# Side Chains at a Nanobody Interface

The target is a DUF721 domain-containing protein: MENMRDLLRHNLRQSLRALSPADRLASAWPIACGRVLAERGEIVGLEEGTLTVQVADQTWLQQFNATRSILQHDLQKIAGVPITAIHFERKR

The starting nanobody, numbered sequentially along its chain: EVQLVESGGGVVQPGRSLRLSCAASGFTILSSWMHWVRQAPGKGLEWIGNIYLDGDTDYNPSLKSLVTISRDDSTNTLYLQMNSLRAEDTAIYYCARETAYLRPGSTYYSYSWGKGTLVTVSS

Modelled complex:
Amino acid sequence: MENMRDLLRHNLRQSLRALSPADRLASAWPIACGRVLAERGEIVGLEEGTLTVQVADQTWLQQFNATRSILQHDLQKIAGVPITAIHFERKR
Amino acid sequence: EVQLVESGGGVVQPGRSLRLSCAASGFTILSSWMHWVRQAPGKGLEWIGNIYLDGDTDYNPSLKSLVTISRDDSTNTLYLQMNSLRAEDTAIYYCARETAYLRPGSTYYSYSWGKGTLVTVSS
Repeated sequence: MENMRDLLRHNLRQSLRALSPADRLASAWPIACGRVLAERGEIVGLEEGTLTVQVADQTWLQQFNATRSILQHDLQKIAGVPITAIHFERKR
Repeated sequence: EVQLVESGGGVVQPGRSLRLSCAASGFTILSSWMHWVRQAPGKGLEWIGNIYLDGDTDYNPSLKSLVTISRDDSTNTLYLQMNSLRAEDTAIYYCARETAYLRPGSTYYSYSWGKGTLVTVSS
């Protein structure tokens, strides 16, 4: 199916085409969680709607978990990337 | 395994309505941008529209008054409603998936589409 990929990509809204999903998520991250939390977590992957975030220590992990649903909603809305779950894991 | 199976095609008379279905498996349609695309005999691919996670839709301006895209999250199924069908709507209709992957050191898009379902508008 020649050109299917190009056709689908071209017809996404301009806001979604201007930057890569990674760039949009990077821009959205501090907006969604605030500066303090943003410095304590790092987006490391997205697959099948599941966003993986590495968090520096146990104290911050608990705070991220407490805000999980709001963070998921805001990231999806601001970044324009489908996110149906966030998995927080501790950085080693 | 990602699968998309279109159904509901067939022979219909001009002026009638038809609803196509796309059964998705191997992923949730909420984790992707879902599209409908068609290809008429001897023509190139024509984008019909898409649906975003929040349920908002965009349509090809030339088809906007004739089509509606919807989904049922509980059955993981995408729909295309077509009204006032004309002979030029004769085509193979495809359900297509577009999503994003982010891995250490790289970002890319992933695409899948079904084999299509044939709609023939004929008297």

Every structure and binding outcome here is a computer prediction, not a measurement.

## CDR2 and its neighboring loops

The binder's L53 rests against the target's Q76. Does L53→F weaken the interaction?

No, the predicted interaction tightens, and this design becomes the baseline. F53 still meets target Q76, perhaps covering it better with a broad, flat ring.

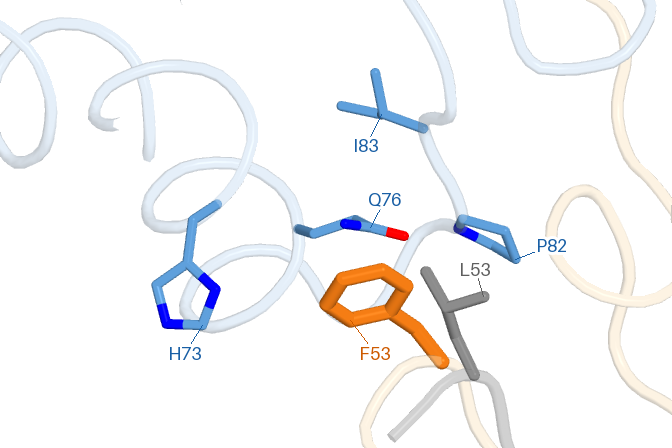
L53→F near target Q76 and P82, with the old side chain gray, the new one orange and target residues blue. Throughout, dashed lines are the polar contacts of just the one model drawn; the text follows the consensus of the predictions, so the two can differ.

In CDR1, S31 grazes the target's E48, G49, P82 and T84. Is S31→R an improvement on the baseline?

No, it is a large predicted step backward. No reliable bound structure emerges, so we can only suspect that arginine is too long for this spot.

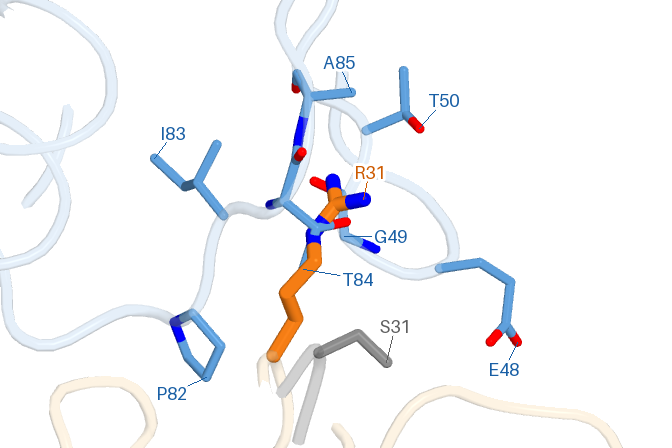
S31→R laid onto the baseline pose, near target E48, G49, P82 and T84.

In CDR3, R103 forms a salt bridge with the target's E47. Does binding rise after R103→Y?

No, predicted binding stays about flat, and the baseline keeps arginine. Tyrosine only brushes target V44 and E47, which suggests the bridge adds little.

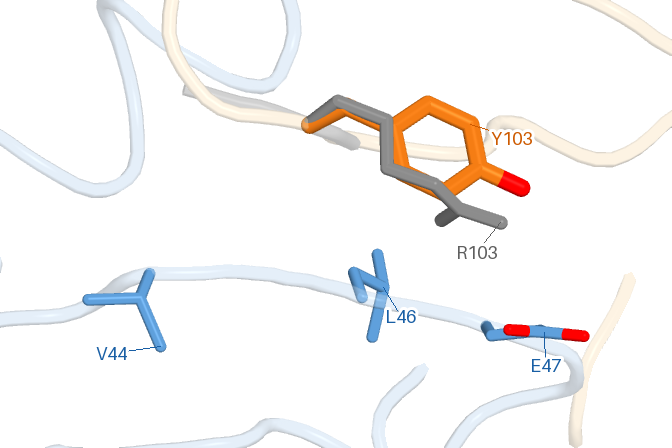
R103→Y beside target V44, L46 and E47.

The binder's N50 lightly touches target N11 and L12, and its P104 skims target V44. Would N50→D/P104→M hurt binding?

Yes, it is predicted to hurt badly. Without a trustworthy complex, we cannot separate the new charge in CDR2 from the loss of a rigid proline in CDR3.

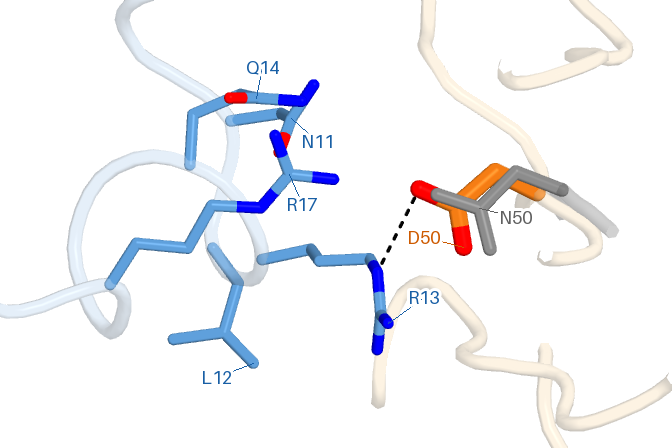
N50→D near target N11, L12 and R13.

In CDR2, Y52 lies against target R13 and L16 and hydrogen-bonds to the R13 backbone, while F53 meets target Q76. True or false: would Y52→L/F53→L cost some binding?

True, much of the predicted binding is lost. L52 contacts target S15 instead, and L53 reaches target Q76, G80, V81 and P82. The pair undoes the earlier gain, and losing tyrosine's ring and hydrogen bond probably adds to the damage.

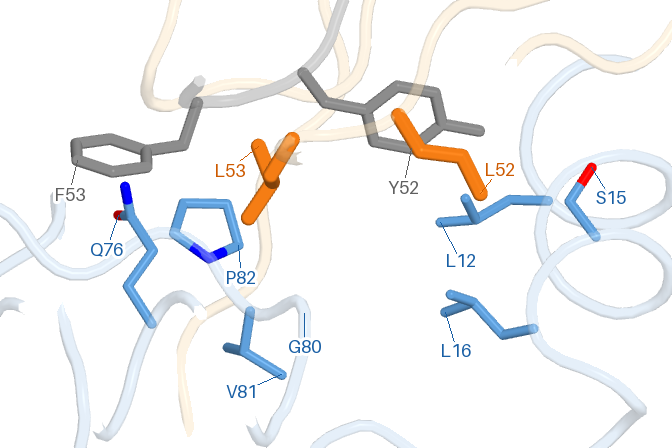
Y52→L/F53→L among target S15, L16, Q76 and P82.

The binder's D56 forms a salt bridge with target R13, while its N50 sits at the edge of target N11 and L12. What is the verdict on N50→L/D56→A?

Unfavorable, with much weaker predicted binding. L50 scarcely reaches target L12, and A56 makes no lasting contact. The missing bridge is a plausible cause, though either substitution could contribute.

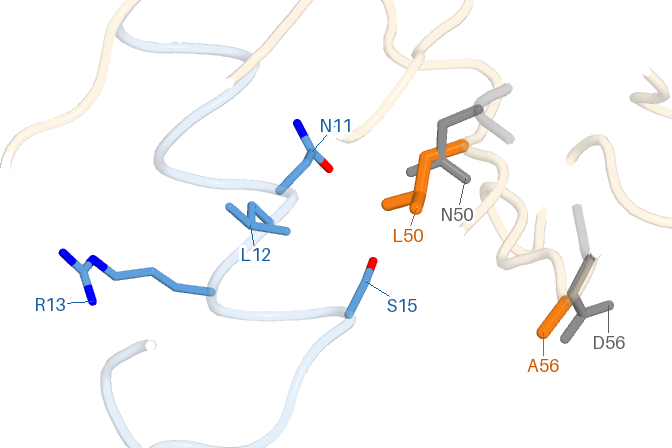
N50→L/D56→A near target N11, L12 and R13.

## CDR3 and the contacts around it

The binder's E98 lies against L8 and L12 near the target's N-terminus, and its F53 against target Q76. Does F53→W/E98→R weaken the interaction?

Yes, the modelled interaction weakens. W53 contacts target Q76, K77 and P82, while R98 contacts target R9 and L12, and binder Y109 loses touch with that R9. Two neighboring arginines may repel, but the bulkier tryptophan could also be responsible.

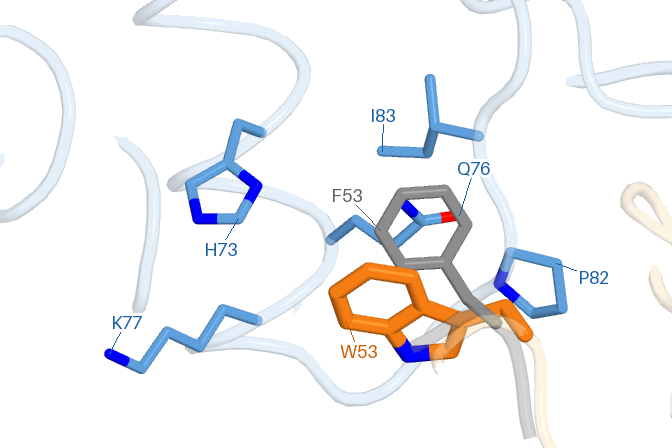
F53→W beside target Q76, K77 and P82.

T107 in CDR3 leans on target P21 and hydrogen-bonds to the backbone of target A22. Does T107→I improve on the baseline?

No, the prediction is a step backward. Isoleucine touches both residues but has no hydroxyl, so packing apparently cannot replace the hydrogen bond.

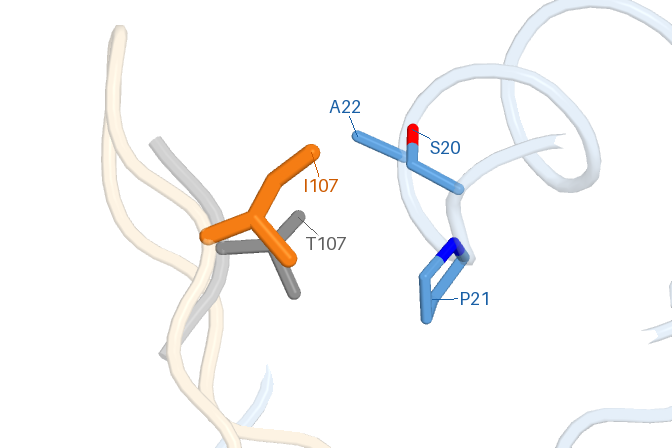
T107→I beside target S20, P21 and A22.

The binder's Y111 lies along target R5 and L8 and hydrogen-bonds to target R9. Does binding rise after Y111→W?

No, computed binding falls sharply. W111 holds no stable contact, and the interface shifts: binder W33 trades target L12 and L16 for P21, and binder H35 loses target L8. The larger ring may not fit against this helix, and a new salt bridge from binder D54 to target K77 does not compensate.

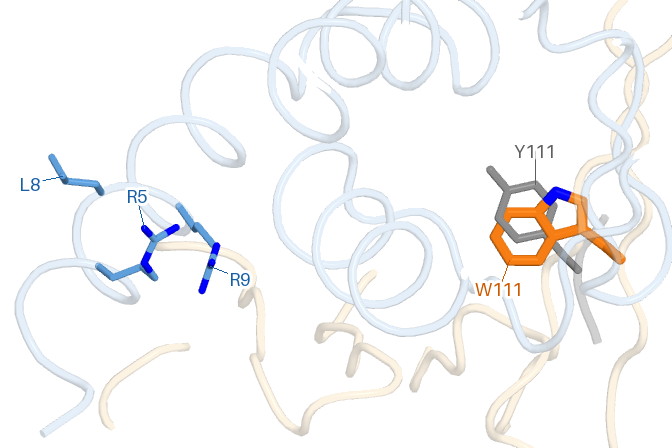
Y111→W near target R5, L8 and R9.

Two CDR3 residues meet the target's E47, Y101 by packing and R103 by a salt bridge. Would Y101→N/R103→K hurt binding?

No, it is actually predicted to help, and both substitutions join the baseline. N101 hydrogen-bonds to the backbone of target E48, while K103 merely skims target V44. Elsewhere, binder T28 gains target T84, and binder F53 gains target G80 and P82. The new bond and a snugger fit may explain the result, but neither substitution can take sole credit.

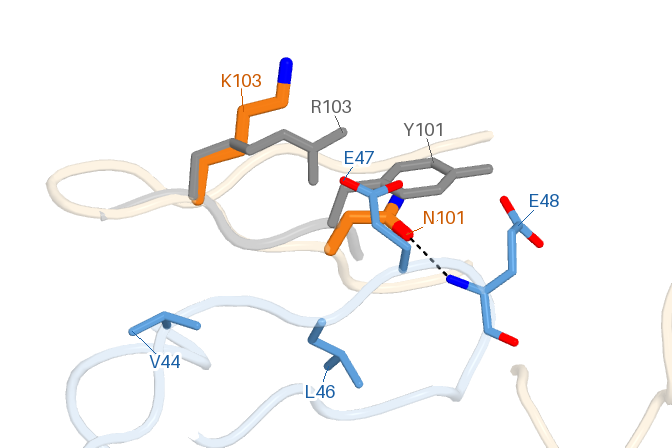
Y101→N/R103→K beside target V44, E47 and E48.

## The CDR2 face and the target's N-terminal helix

The binder's F53 now covers target Q76, G80 and P82. True or false: would F53→S cost some binding?

True, and the predicted loss is large. S53 hydrogen-bonds to target Q72 and touches target T84, but binder Y52 loses its bond to target R13, and binder W33 leaves target L16. The ring seems to help seat the whole binder.

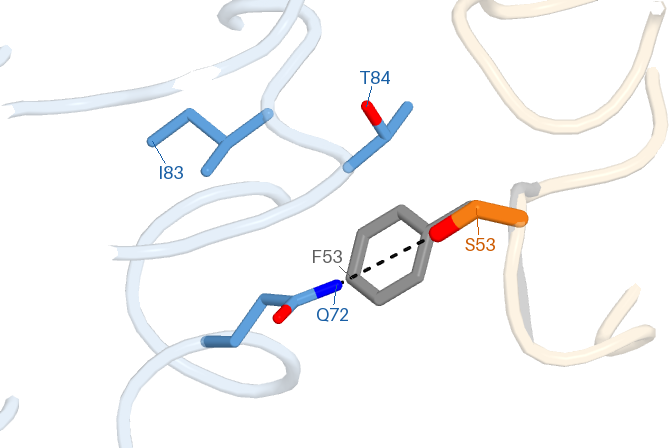
F53→S near target Q72 and T84, with the old binder laid onto the new pose.

The binder's D56 pairs with target R13, and its Y111 contacts target R5 and L8 while hydrogen-bonding to R9. What is the verdict on D56→R/Y111→F?

Strongly unfavorable for predicted binding, with no dependable placement on the target. Arginine could repel target R13, and phenylalanine lacks the bonding hydroxyl, so either change could be at fault.

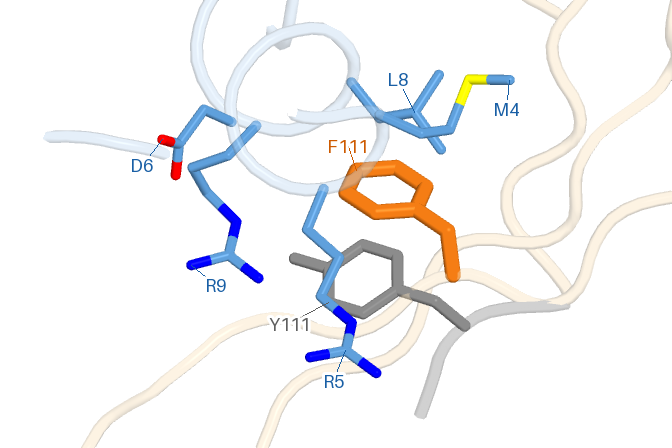
Y111→F laid onto the baseline pose, near target R5, L8 and R9.

In the present baseline, E98 touches target L8, R9 and L12 and forms a salt bridge with that R9. Does E98→L weaken the interaction?

No, the predicted interaction tightens, and L98 enters the baseline. It keeps the same neighbors without the bridge, although binder Y111 slips off target L8. Between the target's leucines, a nonpolar side chain probably avoids the cost of stripping water from a charge.

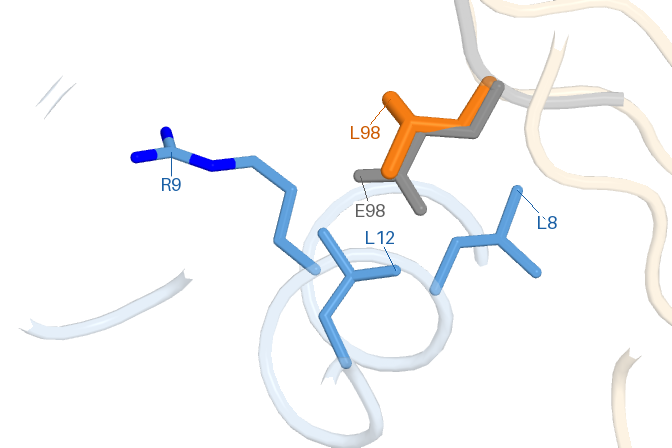
E98→L among target L8, R9 and L12.

The binder's Y52 still rests on target R13 and L16, bonded to the R13 backbone. Is Y52→V an improvement?

No, it is a major predicted setback. Valine hardly reaches target R13. This single substitution supports the idea that the site needs tyrosine's reach, its hydroxyl, or both.

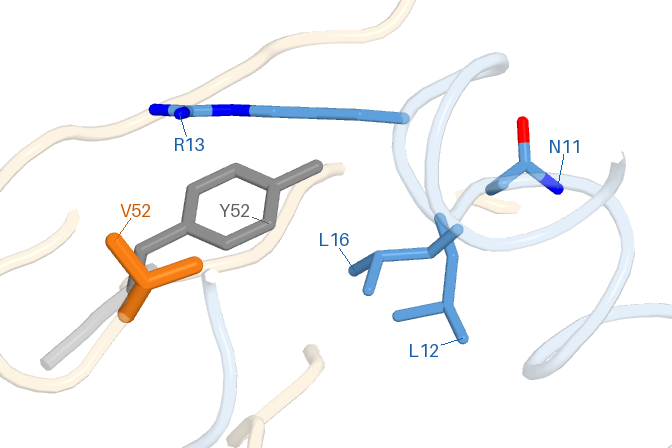
Y52→V near target L12, R13 and L16.

A96, at the base of CDR3, sits against target L8, while D56 in CDR2 bridges to target R13. Does binding rise after D56→L/A96→M?

No, expected binding drops steeply, and no convincing complex forms. Methionine may crowd the helix, and leucine cannot pair with a charge. Every design replacing D56 fares poorly, though none changes it alone.

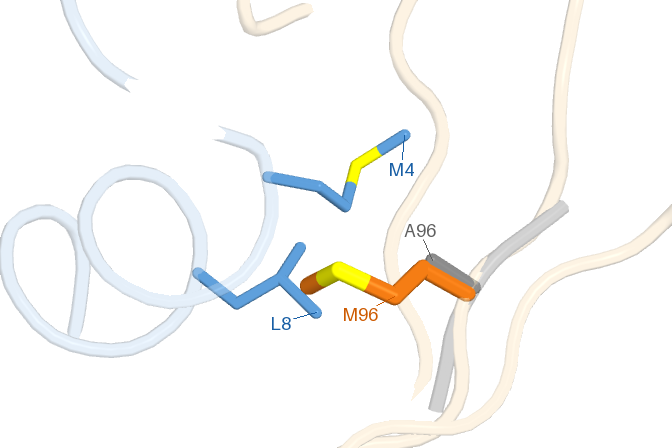
A96→M laid onto the baseline pose, near target M4 and L8.

## The threonines of CDR3

The binder's T107 still contacts target P21 and bonds to the backbone of target A22. Would T107→S hurt binding?

Yes, it is predicted to hurt greatly. Serine only grazes those residues, and hydrogen bonds from binder N101 and Y108 to target E48 and E47 disappear. Given the isoleucine result, threonine probably needs both its hydroxyl to bond and its methyl to hold position.

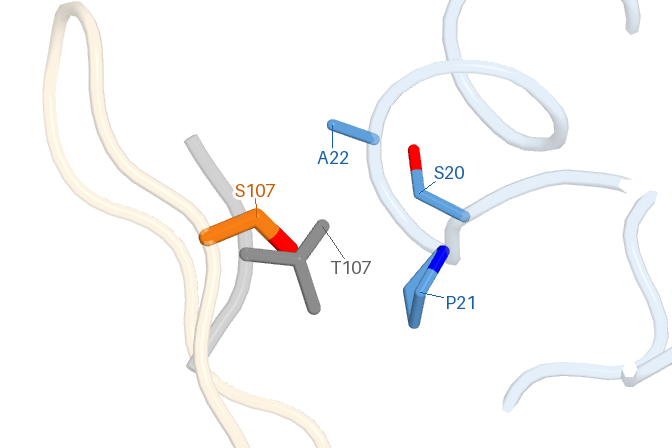
T107→S beside target S20, P21 and A22.

The binder's T99 rests against target E48. True or false: would T99→N cost some binding?

True, predicted binding suffers heavily, and the baseline stands. There is no reliable structure to explain why, though branched threonine may help shape the loop.

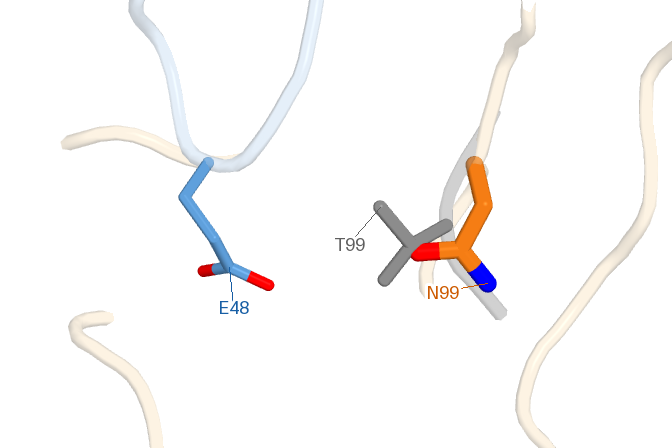
T99→N beside target E48.

## What the target wants

The best design carries L53→F/E98→L/Y101→N/R103→K and is predicted to bind far better than the start: EVQLVESGGGVVQPGRSLRLSCAASGFTILSSWMHWVRQAPGKGLEWIGNIYFDGDTDYNPSLKSLVTISRDDSTNTLYLQMNSLRAEDTAIYYCARLTANLKPGSTYYSYSWGKGTLVTVSS

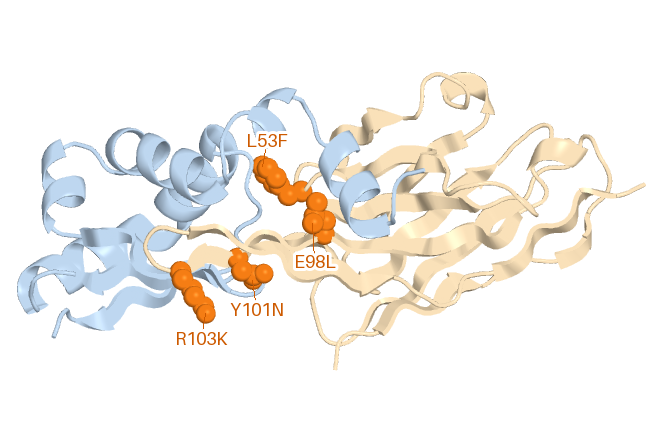
The final complex, with the target pale blue, the binder pale orange and side chains that differ from the start as orange spheres.

The predictions favor nonpolar cover for the target's M4, L7, L8 and L12. Binder L98 supplies part of it, alongside W33, V37, L45, W47 and W113, which these designs leave unvaried. Along the same helix, tyrosine suits binder position 111 far better than tryptophan.

In CDR2, they favor tyrosine at 52, phenylalanine at 53 and probably an acid at 56, which joins D58 in facing target R13. In CDR3, they favor threonines at 99 and 107 and the N101/K103 pair, with N101, L102 and T107 bonding to the target's backbone. The salt bridges from binder positions 98 and 103 appear dispensable.

They argue against arginine at binder position 31, small side chains at 52 or 53, and even modest changes to the two threonines. Replacements at 50, 56, 96 and 104 also deserve caution, although that evidence comes only from paired substitutions.